How does a small protein grip a surface that is both greasy and charged? Our target, a bacterial DUF2200 domain-containing protein, offers hydrophobic helix faces, an exposed loop backbone and scattered charges. A binder must cover the nonpolar patches without stranding polar groups away from water. Every structure and outcome here is computed, and none is measured.

The target: MHQQAFLLWTAIWNYNYKINAMTTTPEHDERIATLTFASVYPHYITKVERKGRTKEELHRVITWLTGFDDKKLQDLINEKVNFKDFFAKAKLNPNAPLIKGVICGYRIEEIETPVTKQVRYLDKLVDELAKGRKMEKILREG

The starting binder, with two helices joined by an acidic loop: QEELLEILFEILYAIKSAAFRAQRRQRKAMFRLRRALNKANGDDDDDDDDDDDDDDDIIEEVAMRQEILEFVAAL

Predicted starting complex, target first:
Amino acid sequence: MHQQAFLLWTAIWNYNYKINAMTTTPEHDERIATLTFASVYPHYITKVERKGRTKEELHRVITWLTGFDDKKLQDLINEKVNFKDFFAKAKLNPNAPLIKGVICGYRIEEIETPVTKQVRYLDKLVDELAKGRKMEKILREG
Amino acid sequence: QEELLEILFEILYAIKSAAFRAQRRQRKAMFRLRRALNKANGDDDDDDDDDDDDDDDIIEEVAMRQEILEFVAAL
Repeated sequence: MHQQAFLLWTAIWNYNYKINAMTTTPEHDERIATLTFASVYPHYITKVERKGRTKEELHRVITWLTGFDDKKLQDLINEKVNFKDFFAKAKLNPNAPLIKGVICGYRIEEIETPVTKQVRYLDKLVDELAKGRKMEKILREG
Repeated sequence: QEELLEILFEILYAIKSAAFRAQRRQRKAMFRLRRALNKANGDDDDDDDDDDDDDDDIIEEVAMRQEILEFVAAL
């Protein structure tokens, strides 16, 4: 009992120290890059559907940003492709840099790490969809 | 041992999620301050897009759960 409690306490203390180090920008950026699209996708579906938008509208947004059709998106989900490879395979819309503003307390134009910025582009468009913004305003036209 | 790992996960999740919420509150406060300073300077070029009404950061939440699961699995 004492030994298990000591080991548990030590693990909690070491994790708390590691968490503080991992909140720095490079380690957080690496964690984002290694997340799979599949791990995030169901949460995006839930977010937009709670606000009366549709899976089809979500896919229009993703297709606009990445160039992936529905078949390719399903393949990427099934293959558990991480965001680094997801955006490496994408043909990023040339108007993506017109996506500006705040998402979850981050200002997109201030993000330096490319893959993190690209993930937050997607996150911002999904948020706009959930907030009822017109599709023609979401899909930036230059 | 399985029970202990589940308890450990819950503790680490509570610690990390509280830290992320505090960081998000700090970022939101800094944006409010910046917006207020821009308005006081007569610059109306600030972002009118308010913070989302969703408290969840999907990306950070998924990342946090995966980090904790990997840490616990390595013990």

Each design makes replacements in the best binder so far, the working design, and is compared with it.

Does L8R+K16M+I59F cost us anything in binding to the target?

Result: Yes, predicted binding drops. Arg8 gains a hydrogen bond to target Gln4 but leaves Ala11, and Met16 touches target Tyr15 instead of Ile19. Phe59 reaches target Phe83 while losing Ile32 and Arg120. The whole binder shifts, perhaps to accommodate that ring, though no replacement is tested alone.

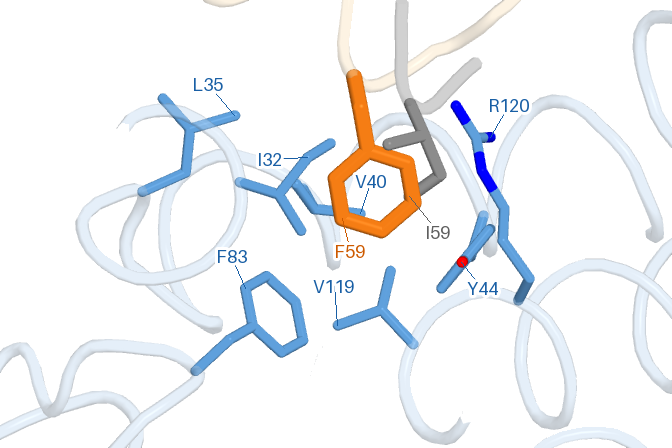
I59F among target Ile32, Val40 and Phe83, with the old side chain gray, the new one orange and target residues blue. Only one of the repeated predictions is pictured each time, with dashes for its possible hydrogen bonds; the description keeps to bonds found in a majority of the models.

Good or bad for binding: F20D+R24G+F71Y?

Result: Bad, by prediction. Tyr71 adds hydrogen bonds to the target backbone, but Gly24 loses arginine's contact with target Cys104, and Asp20 finds no partner. Glycine and aspartate may also loosen the binder's first helix.

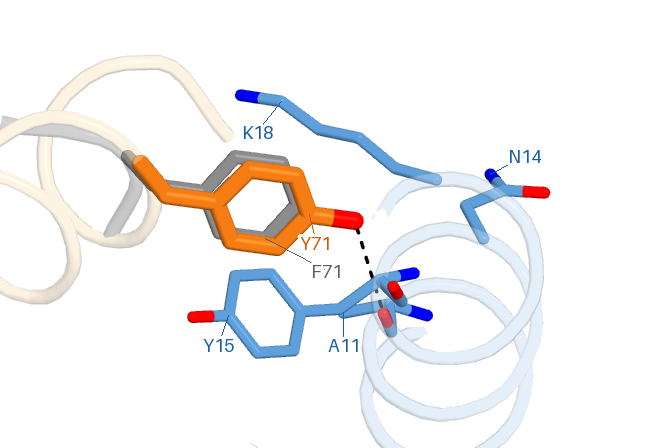
F71Y beside target Ala11 and Tyr15.

Hypothetically, would F31I+D55E+A63I make this binder worse or better?

Result: Better, as modelled. Alanine at 63 touches only target Leu35, whereas isoleucine also reaches Arg31 and Ile32, plausibly filling spare room. The longer Glu55 forms a salt bridge with target Lys51. Ile31 keeps target Val102 but sheds phenylalanine's other loop contacts. All three enter the working design, sharing the credit.

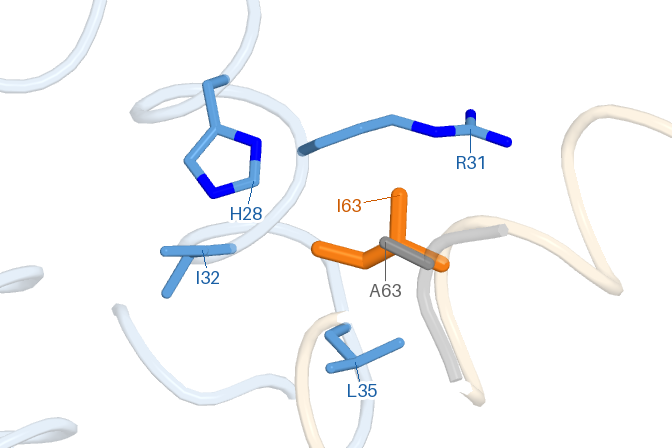
A63I beside target Arg31, Ile32 and Leu35.

Do we pay for K16H+K28Y in binding?

Result: No, predicted binding improves. Neither lysine holds the target firmly. His16 now lies against target Tyr15 and Ile19, hydrogen-bonding to the tyrosine. Tyr28 covers target Val102, Cys104 and Gly105, with hydrogen bonds to the loop's backbone. Rings seem to suit these patches better than flexible charged chains, and we keep both.

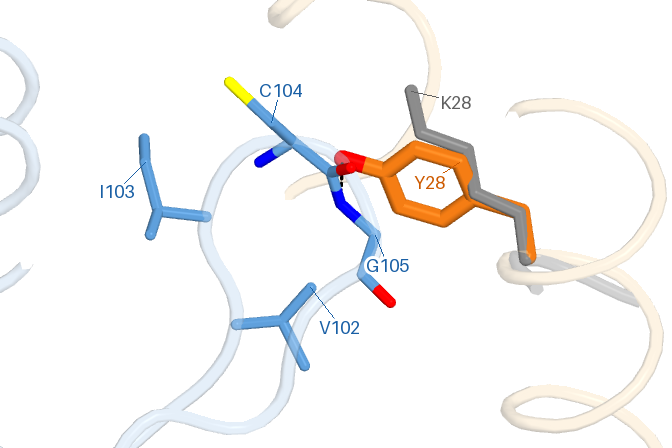
K28Y beside target Val102, Cys104 and Gly105.

Is R25K+F71Y good or bad for binding?

Result: Neither, in the prediction. Binder position 25 has no lasting contact either way. Tyr71 keeps phenylalanine's contacts and hydrogen-bonds to the backbone of target Ala11, which may only repay the cost of taking its hydroxyl out of water. The working design stands.

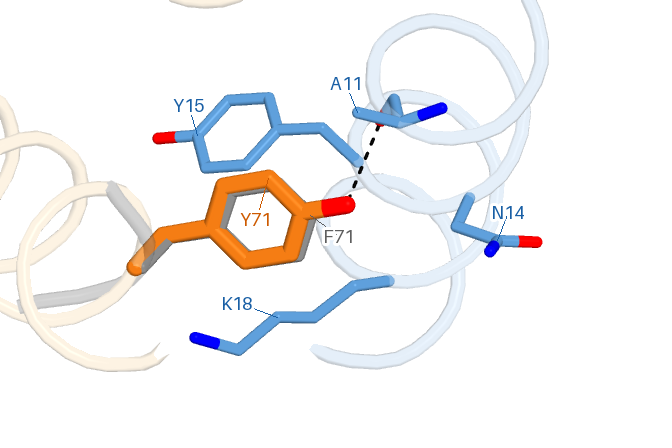
F71Y near target Ala11, Asn14 and Tyr15.

Would H16D+Q66E leave us worse off or better?

Result: Worse, in computed binding. Asp16 keeps histidine's partners, and Glu66 only grazes the target, as glutamine does. Those contacts explain little, though a carboxylate may sit poorly against target Ile19. Elsewhere, the binder's Ile59 and Ile63 lose some hydrophobic contact.

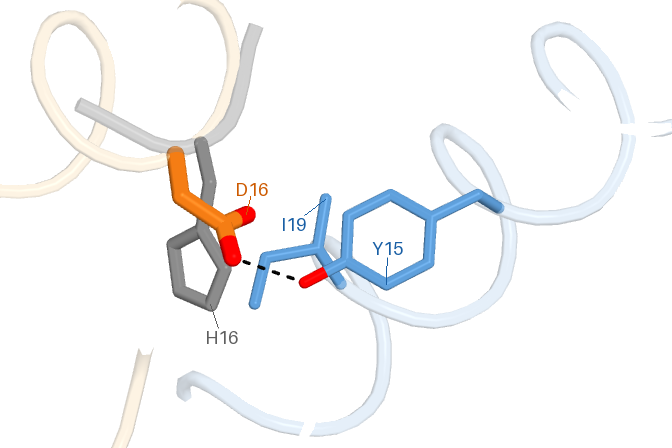
H16D beside target Tyr15 and Ile19.

Does D47E+Q66E cost us anything?

Result: No cost; predicted binding holds. Glu47 forms a salt bridge with target Arg107 but nears Glu109, and Glu66 pairs with target Arg31. Exposed ion pairs often earn little, so the working design stays. Since Q66E is tolerated here, suspicion for the previous loss leans toward H16D.

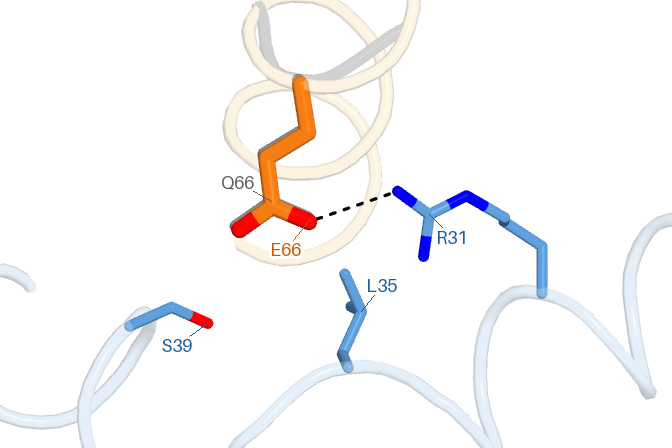
Q66E near target Arg31, Leu35 and Ser39.

Good or bad: R35L+I58D?

Result: Bad for expected binding. Leu35 gives up only a faint touch on target Val102. Ile58 nestles against target His43, Tyr44 and Lys47; aspartate pairs with that lysine but approaches target Asp123. A salt bridge is probably poor compensation for the lost hydrophobic cover.

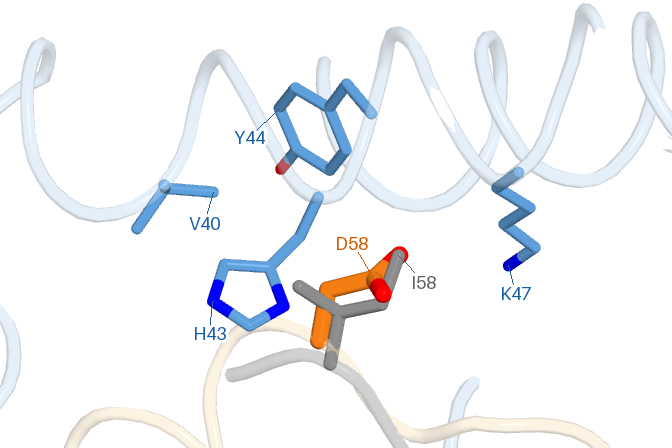
I58D beside target His43, Tyr44 and Lys47.

Suppose we make L12F+R27K+R34Q: worse or better?

Result: Much worse, as predicted. Phe12 loses leucine's hold on target Ile12 and Tyr15. Arg27 hydrogen-bonds to target Tyr106 and the Cys104 backbone, while lysine, lacking the broad guanidinium group, merely brushes Gly105. Gln34 gives up the salt bridge to target Glu110. Any of these losses could matter.

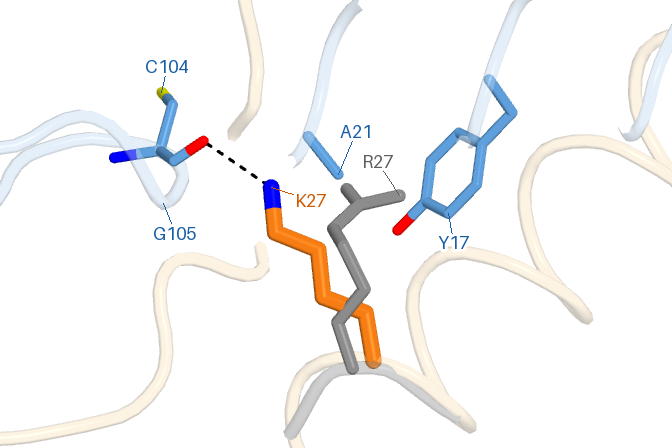
R27K near target Cys104 and Gly105.

Is there a binding penalty for Y28F+F71Y?

Result: None is predicted, nor any gain. Phe28 loses the backbone hydrogen bonds but still covers target Val102, Cys104 and Gly105, suggesting that the ring matters more than its hydroxyl. Tyr71 bonds to the backbone of target Ala11 and Tyr15. We keep neither replacement.

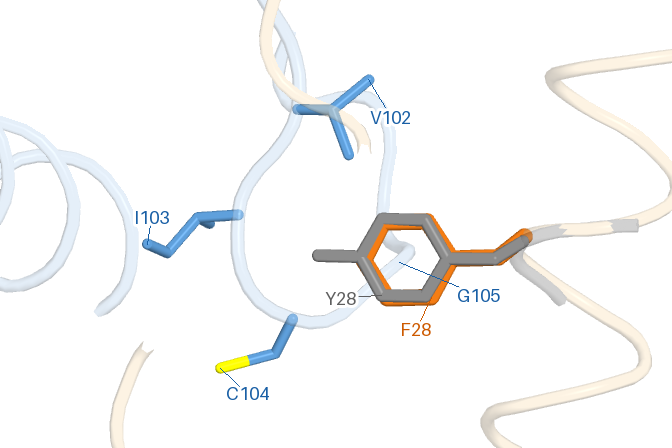
Y28F beside target Val102, Cys104 and Gly105.

What about D56P+F71Y, good or bad?

Result: Good, the prediction says, and this becomes the working design. Tyr71 makes the same backbone bonds as before, while Pro56 gives up aspartate's faint touch on target Lys47. Since F71Y has brought no gain in other company, proline may be helping by stiffening the loop just before the second helix. The contacts cannot confirm that.

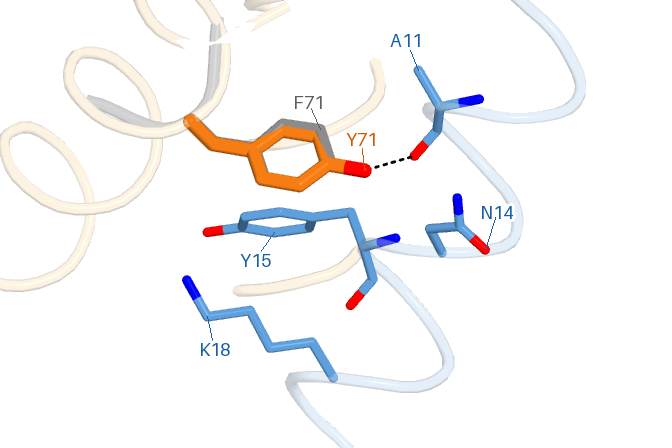
F71Y with target Ala11, Tyr15 and Lys18.

Would L12F+D57P+E70W weaken binding or strengthen it?

Result: It is predicted to weaken greatly. Pro57 still touches target Cys104 but loses aspartate's salt bridge to Arg120, and Trp70 abandons the one to target Arg31. Phe12 does contact target Ile12 and Tyr15 this time, yet its bulk remains suspect, having featured in another large loss.

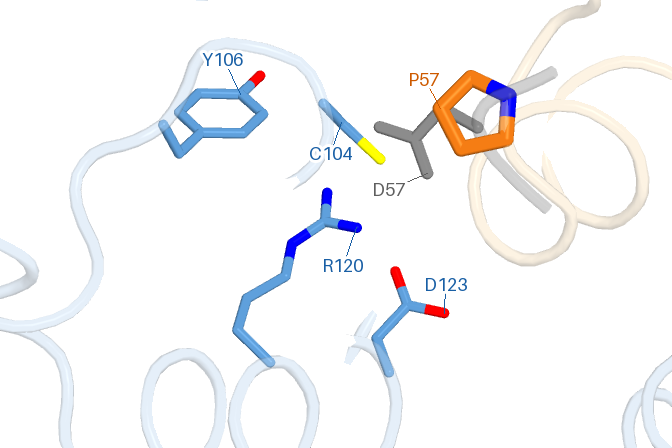
D57P near target Cys104 and Arg120.

Does R34Y+E60R cost us binding?

Result: Yes, modelled binding falls. Tyr34 stays against target Arg107 but cannot form arginine's salt bridge with Glu110. Arg60 keeps the hydrogen bond to target Tyr106 and adds one to His28, yet brings positive charge close to Arg120. Both changes plausibly worsen the charge match.

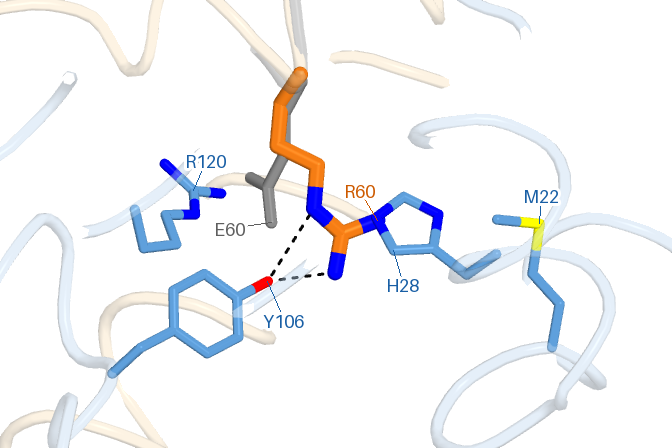
E60R among target His28, Tyr106 and Arg120.

Good or bad for binding: L4E+E6R+I11T?

Result: Neither, as computed, so the working design stays. Glu4 leans on target Gln4, Arg6 makes no lasting contact, and Thr11 touches target Ile12 as isoleucine does. This end of the binder seems to tolerate polar side chains.

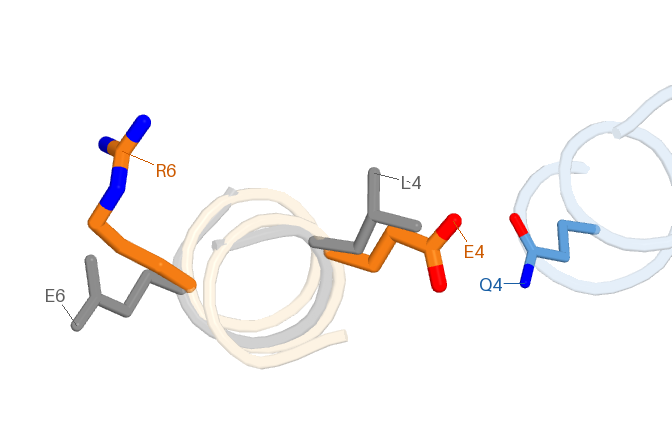
L4E+E6R near target Gln4.

Hypothetically, is the binder worse or better with Y28R+V62Y?

Result: Far worse, by prediction. Arg28 loses the ring's whole hold on the target loop from Val102 to Gly105, echoing the earlier lysine. Tyr62 extends beyond valine's contact with target Ser39 to Leu35 and His43. The missing ring is the likelier cause, though crowding at 62 is possible.

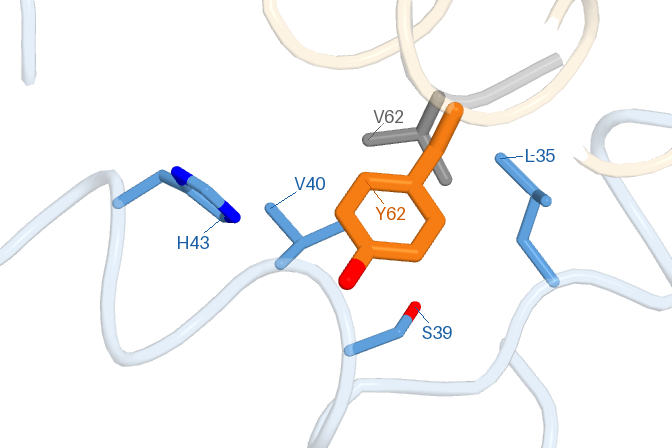
V62Y beside target Leu35, Ser39 and His43.

Do we lose anything with L5K+I15Q?

Result: No, expected binding is about level. Binder position 5 stays clear of the target, and Gln15 only skims target Asn16, where isoleucine makes firmer contact. Both positions appear peripheral, and the working design is unchanged.

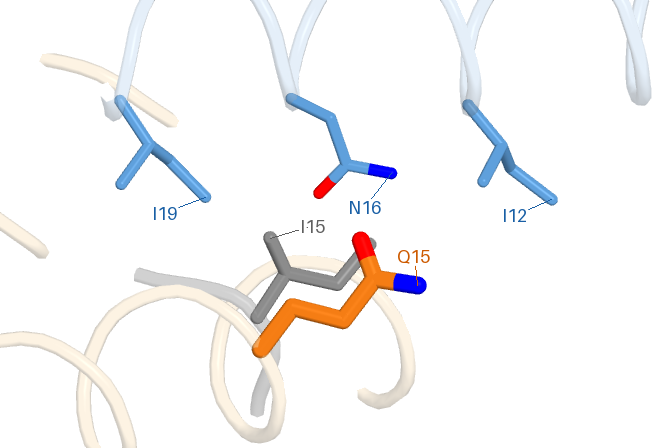
I15Q near target Ile12, Asn16 and Ile19.

Is R24K+E60D+M64F good or bad?

Result: Very bad for predicted binding. Lys24 largely lets go of target Cys104, and Phe64 finds no partner. The shorter Asp60 trades target Tyr106 for His28 and Arg120, while the binder's Asp57 loses its own bridge to Arg120. Keeping a charge evidently need not preserve the geometry, though the blame cannot be apportioned.

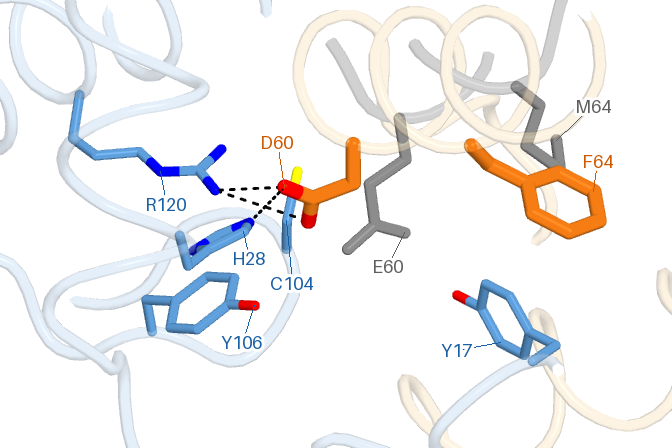
E60D+M64F with target His28, Tyr106 and Arg120.

The best design overall carries K16H+K28Y+F31I+D55E+D56P+A63I+F71Y. It is predicted to bind far better than the start, with a confidently modelled interface.

Its sequence: QEELLEILFEILYAIHSAAFRAQRRQRYAMIRLRRALNKANGDDDDDDDDDDDDEPDIIEEVIMRQEILEYVAAL

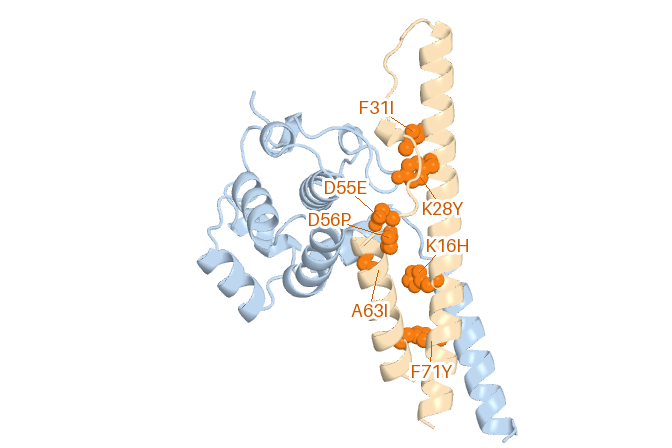
The final complex, with the target pale blue, the binder pale orange and side chains that differ from the start as orange spheres.

So what does this target want? The predictions favor aliphatic side chains on its helices: binder Leu12 against target Ile12 and Tyr15, and isoleucines at 58, 59 and 63 against the surface that includes target Ile32, Leu35, Val40 and Tyr44. They favor rings too, with histidine at binder position 16 beside target Tyr15, and tyrosine or phenylalanine at both 28 and 71. Along the target loop around Cys104, they favor binder arginines at 24, 27 and 34. Acids suit binder positions 55, 57, 60 and 70, facing basic or hydrogen-bonding partners, and proline appears welcome at 56.

They disfavor designs with phenylalanine at 12 or 59, aspartate at 16 or 58, a long basic chain at 28, proline at 57, or replacements for those arginines or Glu60. Because replacements come in groups, each preference is an inference, but together they favor well-fitted nonpolar cover over extra salt bridges.